The target was a DUF1830 domain-containing protein from Synechococcaceae.

Target sequence: MTTGTCLYRNTSNQIVILRCIGPETFFQEKVVFPFEDWLFRCPPRSRVDIWTHGLTGAEQLDSINAEDLLLPAEVVPPGGG

Starting nanobody, numbered sequentially along the chain: QVQLVESGGGSVQAGGSLRLSCAASGSVSSADAMGWYRQAPGKQRELVAAIKIDGSTVYADFVKGRFTISRDNAKNTVYLQMNSLKPEDTAVYYCKALNVTWAGGPSFSGYWGQGTQVTVSS

The two are predicted to dock like this:
Amino acid sequence: MTTGTCLYRNTSNQIVILRCIGPETFFQEKVVFPFEDWLFRCPPRSRVDIWTHGLTGAEQLDSINAEDLLLPAEVVPPGGG
Amino acid sequence: QVQLVESGGGSVQAGGSLRLSCAASGSVSSADAMGWYRQAPGKQRELVAAIKIDGSTVYADFVKGRFTISRDNAKNTVYLQMNSLKPEDTAVYYCKALNVTWAGGPSFSGYWGQGTQVTVSS
């Protein structure tokens, strides 16, 4: 199925856990450290749930559409042999 | 049922060094991330350093190259080498382990140690 390249940046001082949930049982999880970028491929219709784990346990901080994280389509360099 | 056992805390003079260790035991395989937090009296618990199973690391800005985190995945153990210690490093240091591996459910697990005191005298 169609996939796009997404970039997530953790701009916080917290360790977060991303859960990317997409069509056709697409599922991906990643620990993202403070100020780390995570470059990943997923179907654009995926949801990205952002979690943290602290003193009181797990907490969902946000839920965003993967479409909002899409990078522009990559331009193929001319003449690449 | 995971238990984190910390060791290596104590008192040192400013400029000294300590090495903290934290071993995870129980039914967890290798934790996806392990790390150290600290809490001084009257302050919030803050991340000091963390390391993923793949070896990638993060350090808080206040570390400024003085601390080095490492891990032994076979022993499920994380270490914090603390050099050039300052009085402001005085705090209780807590080990944390985080496992996000899917295991038949939609959840991940996080675990805390009981803490070890580090005291740095001027």
């Amino acid at each position: 199925m169609t996939t796009g390249t997404c970039l997530y940046r953790n701009t916080s001082n917290q360790i977060v856990i991303l859960r990317c949930i997409g069509p056709e049982t697409f599922f991906q999880e990643k620990v993202v450290f403070p100020f780390e970028d995570w470059l990943f491929r997923c179907p654009p219709r995926s949801r990205v749930d952002i979690w943290t784990h602290g003193l009181t346990g797990a907490e969902q901080l946000d839920s965003i559409n993967a479409e909002d994280l899409l990078l522009p389509a990559e331009v193929v360099p001319p003449g690449g042999g | 049922q995971v238990q984190l056992v910390e060791s290596g805390g104590g008192s040192v003079q400013a400029g000294g060094s300590l090495r903290l260790s934290c071993a995870a035991s129980g039914s967890v395989s290798s934790a996806d991330a392990m790390g150290w937090y600290r809490q001084a009296p009257g302050k919030q618990r803050e991340l000091v350093a963390a390391i993923k199973i793949d070896g990638s690391t993060v350090y808080a800005d206040f570390v400024k190259g003085r601390f080095t985190i490492s891990r032994d995945n076979a022993k499920n153990t994380v270490y914090l080498q603390m050099n050039s210690l300052k009085p402001e490093d005085t705090a209780v240091y807590y080990c944390k382990a985080l496992n996000v591996t899917w295991a038949g459910g939609p959840s991940f697990s996080g675990y805390w140690g009981q803490g070890t005191q580090v005291t740095v005298s001027s």

Every structure and binding outcome described here was computed, not measured.

## Design 1: A33V/K96T

Predicted affinity for the A33V/K96T variant went down from that of the starting nanobody. In CDR1, valine kept alanine's contact with target F33 and also reached target V31. In CDR3, K96 had lain against target H53, hydrogen bonding to its side chain and backbone, whereas the shorter threonine kept only the side-chain bond. Binder W112 gained contacts with H53, but binder G110 lost its backbone bond there. A looser hold on H53 may have outweighed the added packing, and neither replacement was kept.

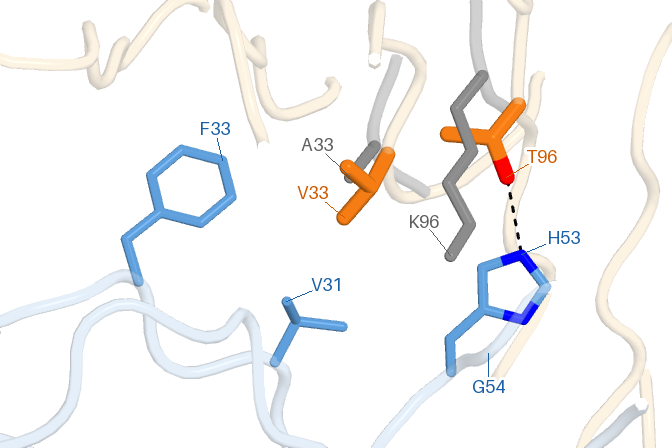
A33V/K96T near target V31, F33, H53 and G54, with old side chains in gray, new ones in orange and target residues in blue. Dashes in these pictures mark polar contacts in a single prediction; a bond that most other predictions lack is treated as absent in the text.

## Design 2: V100L/S107G

Affinity for the target after V100L/S107G was predicted to improve. V100 in CDR3 had rested on target I17 alone, while the longer leucine also reached E29, K30 and V31. G107 grazed target R19 and E29, where serine had made no steady contact, and binder T101 gained a backbone hydrogen bond to E29. Broader coverage of these strands plausibly outweighed the loss of the contacts from binder L98 to I17 and binder G110 to H53. With both replacements carried forward, this design became the current lead.

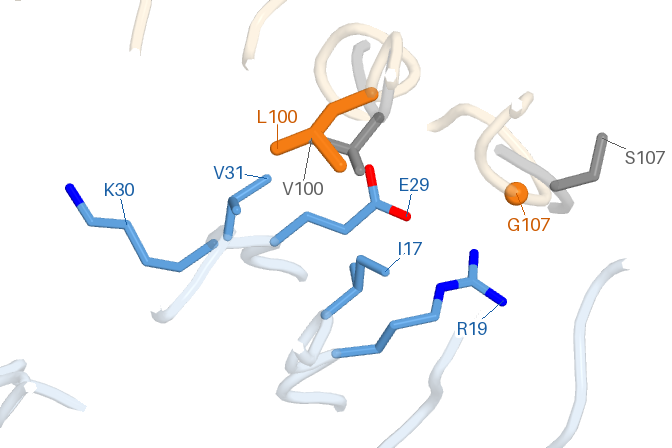
V100L/S107G beside target I17, R19, E29, K30 and V31.

## Design 3: V58A/L98M

Modelled binding after V58A/L98M was much weaker than for the current lead. Binder V58 in CDR2 had covered target F33 and P34, but alanine reached only F33. In CDR3, methionine at position 98 settled against target I15 in place of leucine's partner, H53. Either the thinner nonpolar cover or the relocated side chain could have been costly, and both were dropped.

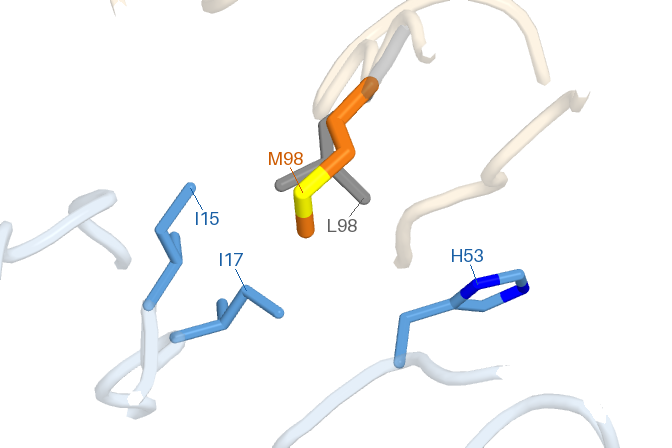
L98M with target I15, I17 and H53.

## Design 4: K52L/G107P

Once the binder acquired K52L/G107P, the complex was expected to be far less stable. No reliable binding arrangement emerged, so only the old contacts offered clues. K52 in CDR2 had formed a salt bridge with target E36, hydrogen bonded to the V31 backbone and lain along V31 and F33, despite the like charge of target K30 nearby. Leucine could supply neither polar interaction, and proline at 107 may also have constrained CDR3. The current lead stayed.

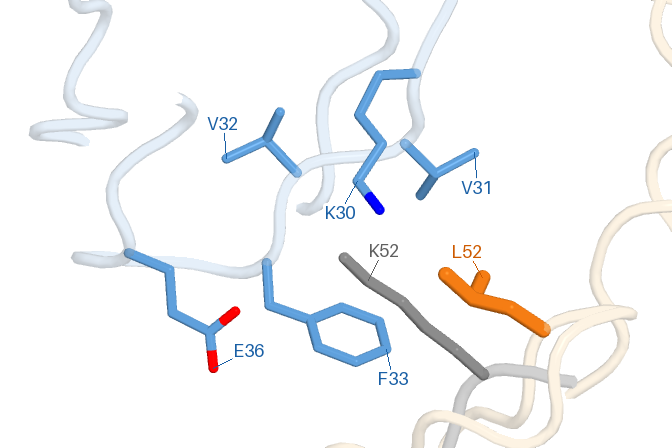
K52L among target K30, V31, V32, F33 and E36.

## Design 5: L98S/L100T

Put simply, L98S/L100T made the binder stick far less tightly in the prediction. In the current lead, L98 had leaned on target H53, and L100 had spanned I17, E29, K30 and V31. The variant could not be placed on the target with confidence. Exchanging both leucines for small polar residues probably removed too much nonpolar surface from CDR3, so the leucines were retained.

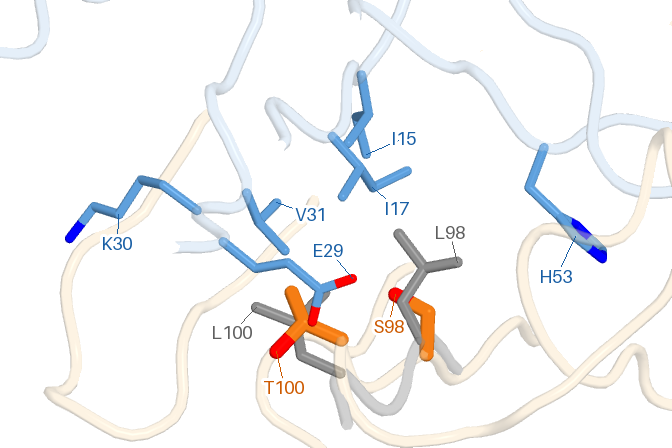
L98S/L100T laid onto the earlier design's pose, with target I15, I17, E29, K30, V31 and H53.

## Design 6: S56T/P106G

Predicted affinity for the S56T/P106G variant went up. S56 in CDR2 had brushed target F33, and threonine brushed E36 as well. At CDR3 position 106, glycine made the same backbone hydrogen bond to target R19 as proline had. These small differences did not explain the gain. The design became the current lead, adding both replacements to V100L/S107G. In its model, binder L98 rested on target I17, and binder L100 on E29 and V31.

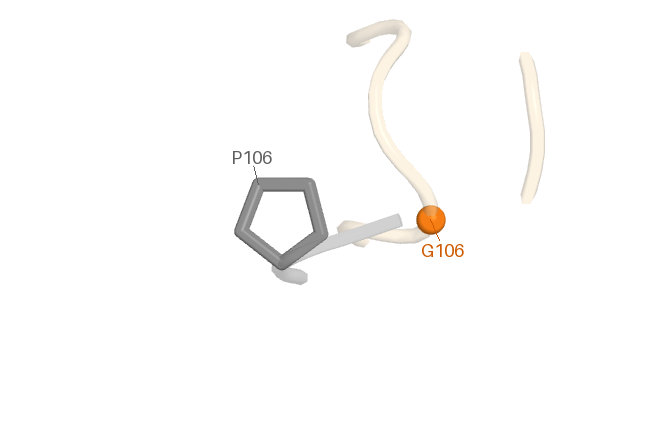
P106G with the old binder laid onto the new pose and no target residue close enough to be drawn.

## Design 7: S30I/G106P

Affinity for the target after S30I/G106P was computed to be about unchanged. Neither serine nor isoleucine at binder position 30, in CDR1, engaged the target steadily, and the restored proline preserved the backbone bond to target R19. This suggested that glycine and proline served similarly at 106, although the accompanying replacement prevented a clean comparison. The current lead was kept.

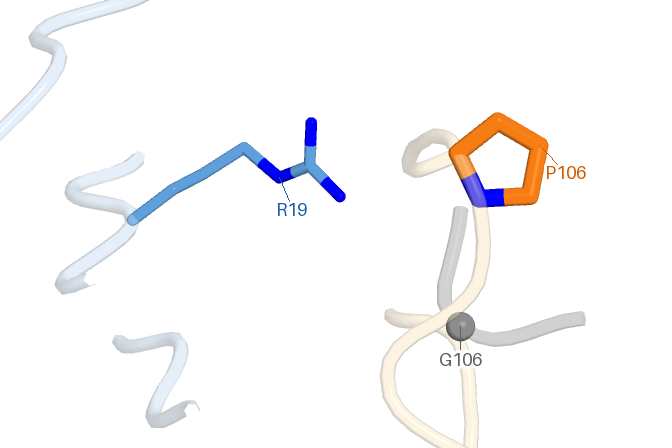
G106P near target R19, with the old binder laid onto the new pose.

## Design 8: L98H/G106Y

Predicted binding after L98H/G106Y was much weaker. The more polar histidine gave up leucine's packing on target I17 and only skimmed I15. Tyrosine at 106 lost the backbone bond to target R19 and found no steady partner, although binder F108 now contacted R19. A backbone bond depends on the path of the loop, which the bulky ring may have disturbed. Either loss could have mattered, and neither replacement was adopted.

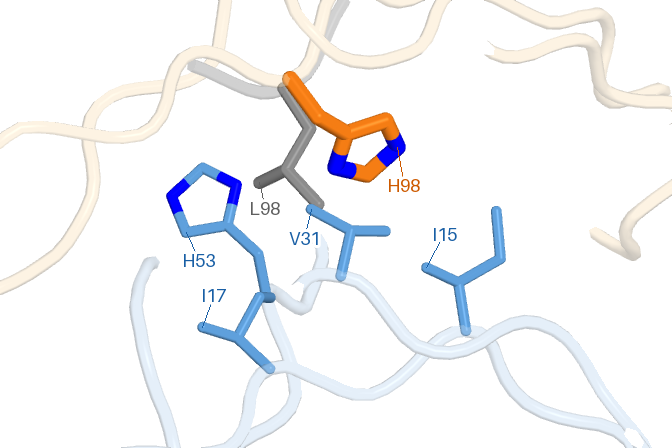
L98H with target I15, I17, V31 and H53.

## Design 9: L100E/G110S

With L100E/G110S in the binder, the modelled complex was far less stable. Glutamate replaced leucine's packing on target E29 and V31 with a negative charge close to E29, a likely source of repulsion. Serine at CDR3 position 110 contacted and hydrogen bonded to target H53, which glycine had only grazed, but binder K96 lost its bond to that side chain. Binder F108 also shifted from target W51 and A58 toward E29 and V31. The current lead was unchanged.

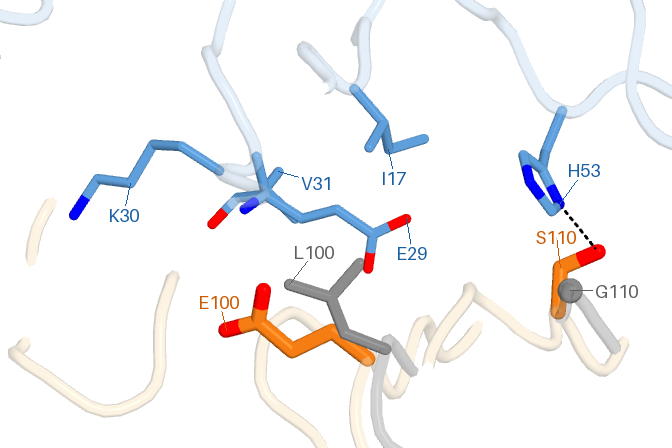
L100E/G110S beside target I17, E29, K30, V31 and H53.

## Design 10: V58L/K96Y

In short, V58L/K96Y was predicted to loosen the binder's grip. Leucine at 58 kept valine's contacts with target F33 and P34 and added I15, but framework residue L47 lost I15, so one binder residue merely took over from another. Tyrosine at 96 bonded to the target H53 backbone without lysine's packing or side-chain bond. Binder F108 gained contact with target R19. As in design 1, a less complete hold on H53 was a plausible cause, and the pair was set aside.

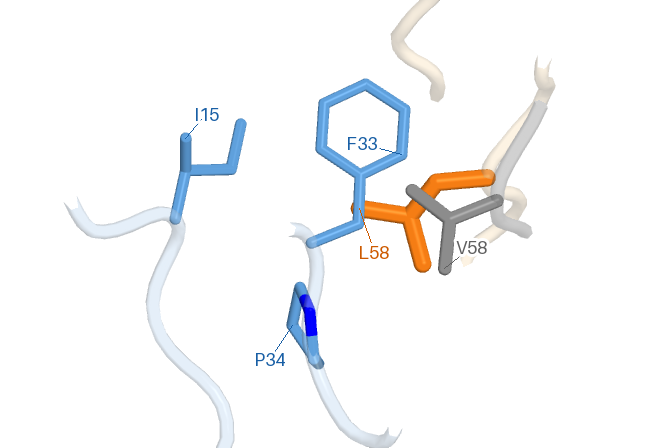
V58L against target I15, F33 and P34.

## Design 11: F108Y/G110I

Computed affinity for the F108Y/G110I variant fell steeply. F108 in CDR3 had nestled among target I17, W51, H53 and A58, and tyrosine kept all but H53. Isoleucine at 110 now pressed on H53, while framework residue W112 lost both its packing on target G54 and its bond to that backbone. Added bulk around H53 may have displaced these neighbors, though the two replacements could not be judged separately. Neither was carried forward.

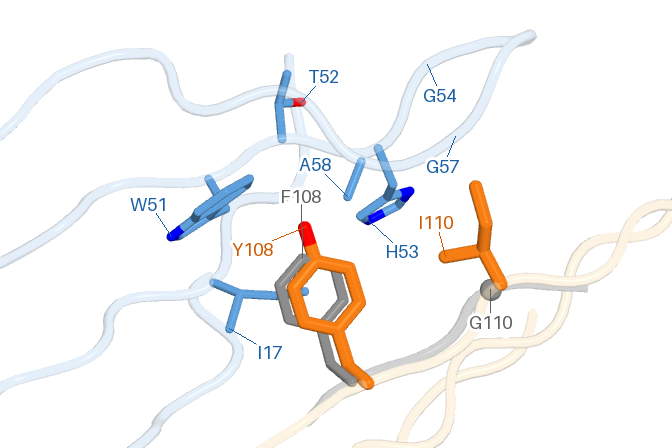
F108Y/G110I among target I17, W51, T52, H53, G54, G57 and A58.

## Design 12: A50V/L100H

Affinity for the target after A50V/L100H was predicted to be greatly reduced, and the model gave no dependable placement of the binder. A50 in CDR2 had sat against target F33, where valine may have lacked room. Histidine may also have been a poor substitute for L100 against target E29 and V31. Without a trustworthy structure, both explanations remained tentative, and the current lead stood.

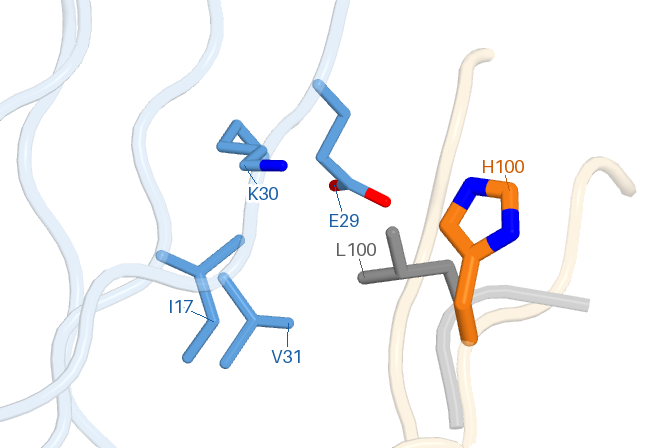
L100H with target I17, E29, K30 and V31.

## Design 13: K96T/L100H

Binding after K96T/L100H was expected to be much weaker. Threonine still touched target H53 and bonded to its side chain, but again lacked lysine's bond to the backbone. Binder W112 added packing on H53. Histidine at 100 made no steady contact, giving up leucine's hold on target E29 and V31. Together with designs 5, 9 and 12, this suggested a preference for a nonpolar side chain at 100. Both replacements were discarded.

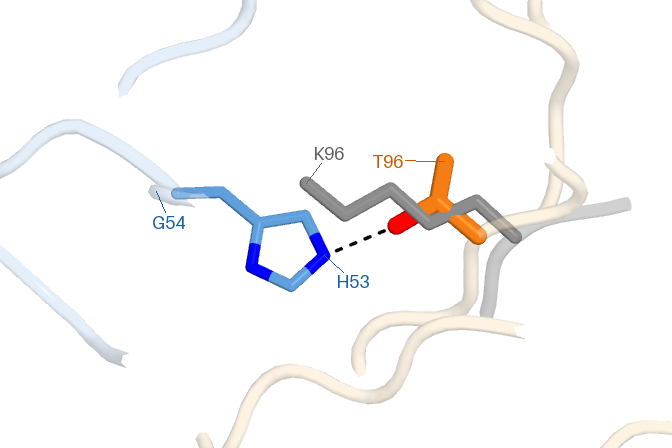
K96T next to target H53 and G54.

## Design 14: L98I/G110R

When the binder carried L98I/G110R, the predicted complex was far less stable. Isoleucine preserved leucine's contact with target I17 and added H53. Arginine at 110 only grazed target G57, while binder K96 lost its bond to the H53 backbone and binder W112 lost its hold on target G54. Every larger residue tried at 110 had coincided with lost contacts nearby, making crowding a reasonable inference. The current lead was retained.

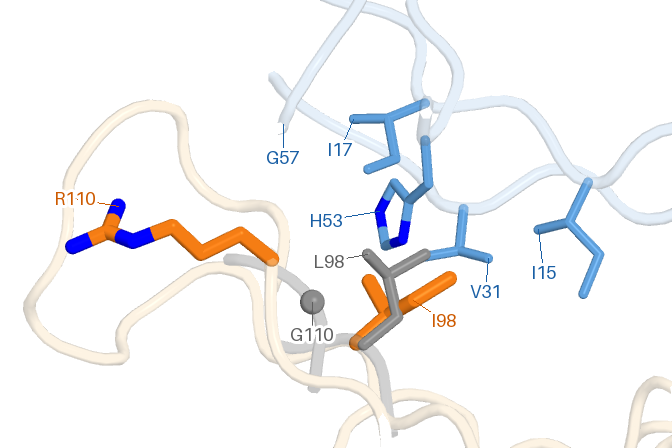
L98I/G110R with target I15, I17, V31, H53 and G57.

## Design 15: I51V/Y111T

Put plainly, I51V/Y111T left the binder sticking about as tightly as before in the model. At binder position 51 in CDR2, valine brushed target F33 just as isoleucine had. Y111 in CDR3 had only skimmed target H53, and threonine made no steady contact. Both positions seemed peripheral, so trimming them probably cost little. The design did not displace the current lead.

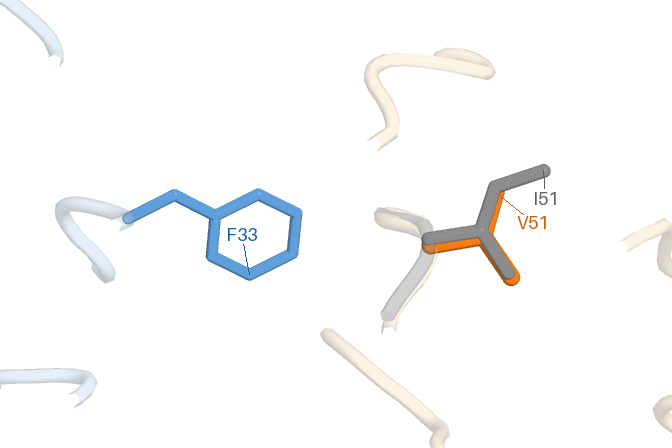
I51V near target F33.

## Design 16: K52L/F108L

Predicted affinity for the K52L/F108L variant dropped sharply, and no credible binding geometry was found. Leucine at 52 again removed the charged group that had bonded to target E36 and the V31 backbone. Leucine at 108 offered less surface than the aromatic ring lodged among target I17, W51, H53 and A58. The resemblance to design 4 cast suspicion on K52L, though it was never tested alone. Neither replacement was kept.

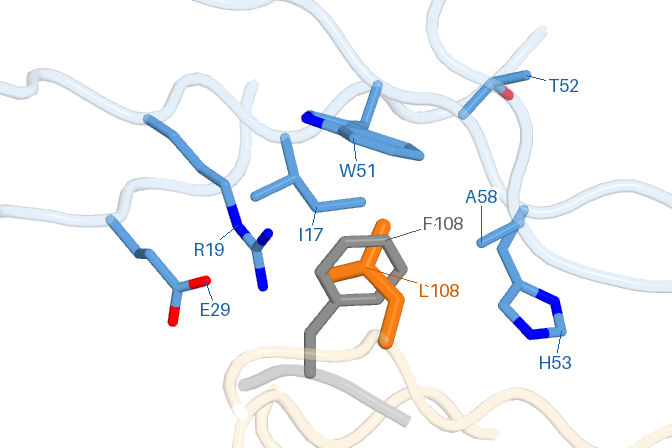
F108L among target I17, R19, E29, W51, T52, H53 and A58.

## What the predictions favored

The best design overall was design 6, carrying S56T/V100L/P106G/S107G. It had a confidently modelled interface and was predicted to bind far better than the starting nanobody.

Final sequence: QVQLVESGGGSVQAGGSLRLSCAASGSVSSADAMGWYRQAPGKQRELVAAIKIDGTTVYADFVKGRFTISRDNAKNTVYLQMNSLKPEDTAVYYCKALNLTWAGGGGFSGYWGQGTQVTVSS

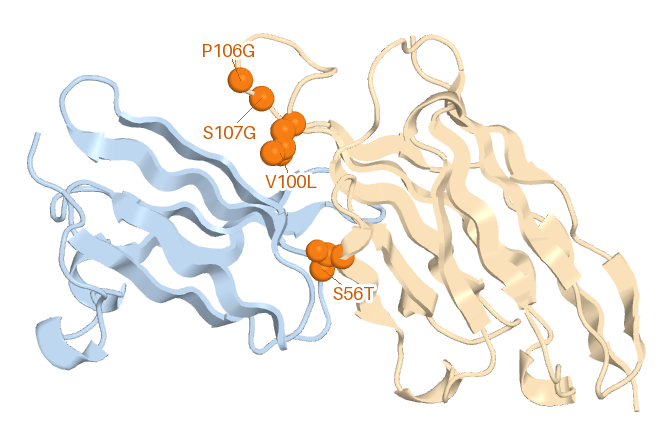
The whole final complex, with the target in pale blue, the binder in pale orange and side chains that differ from the start as orange spheres.

Because replacements came in pairs, preferences at single positions remained inferences. Around target I15, F33 and P34, the predictions favored close nonpolar cover from binder A33, L47, A50 and V58. Binder position 52 appeared to need a long, positive side chain reaching target E36 and the V31 backbone.

In CDR3, the models favored leucines at 98 and 100 over target I17, E29 and V31, and phenylalanine at 108 among target I17, W51, H53 and A58. Glycine or proline at 106 preserved the backbone bond to target R19. Binder K96 held target H53 by both side chain and backbone, while framework R45 and W112 covered the adjoining G54 and L55. Binder positions 30, 51 and 111 seemed tolerant.

The predictions argued against polar residues at 98 or 100, negative charge near target E29, loss of either interface lysine, and bulk at 106 or 110. Above all, they favored widening nonpolar contact while leaving the existing bonds to target R19, E36, H53 and G54 in place.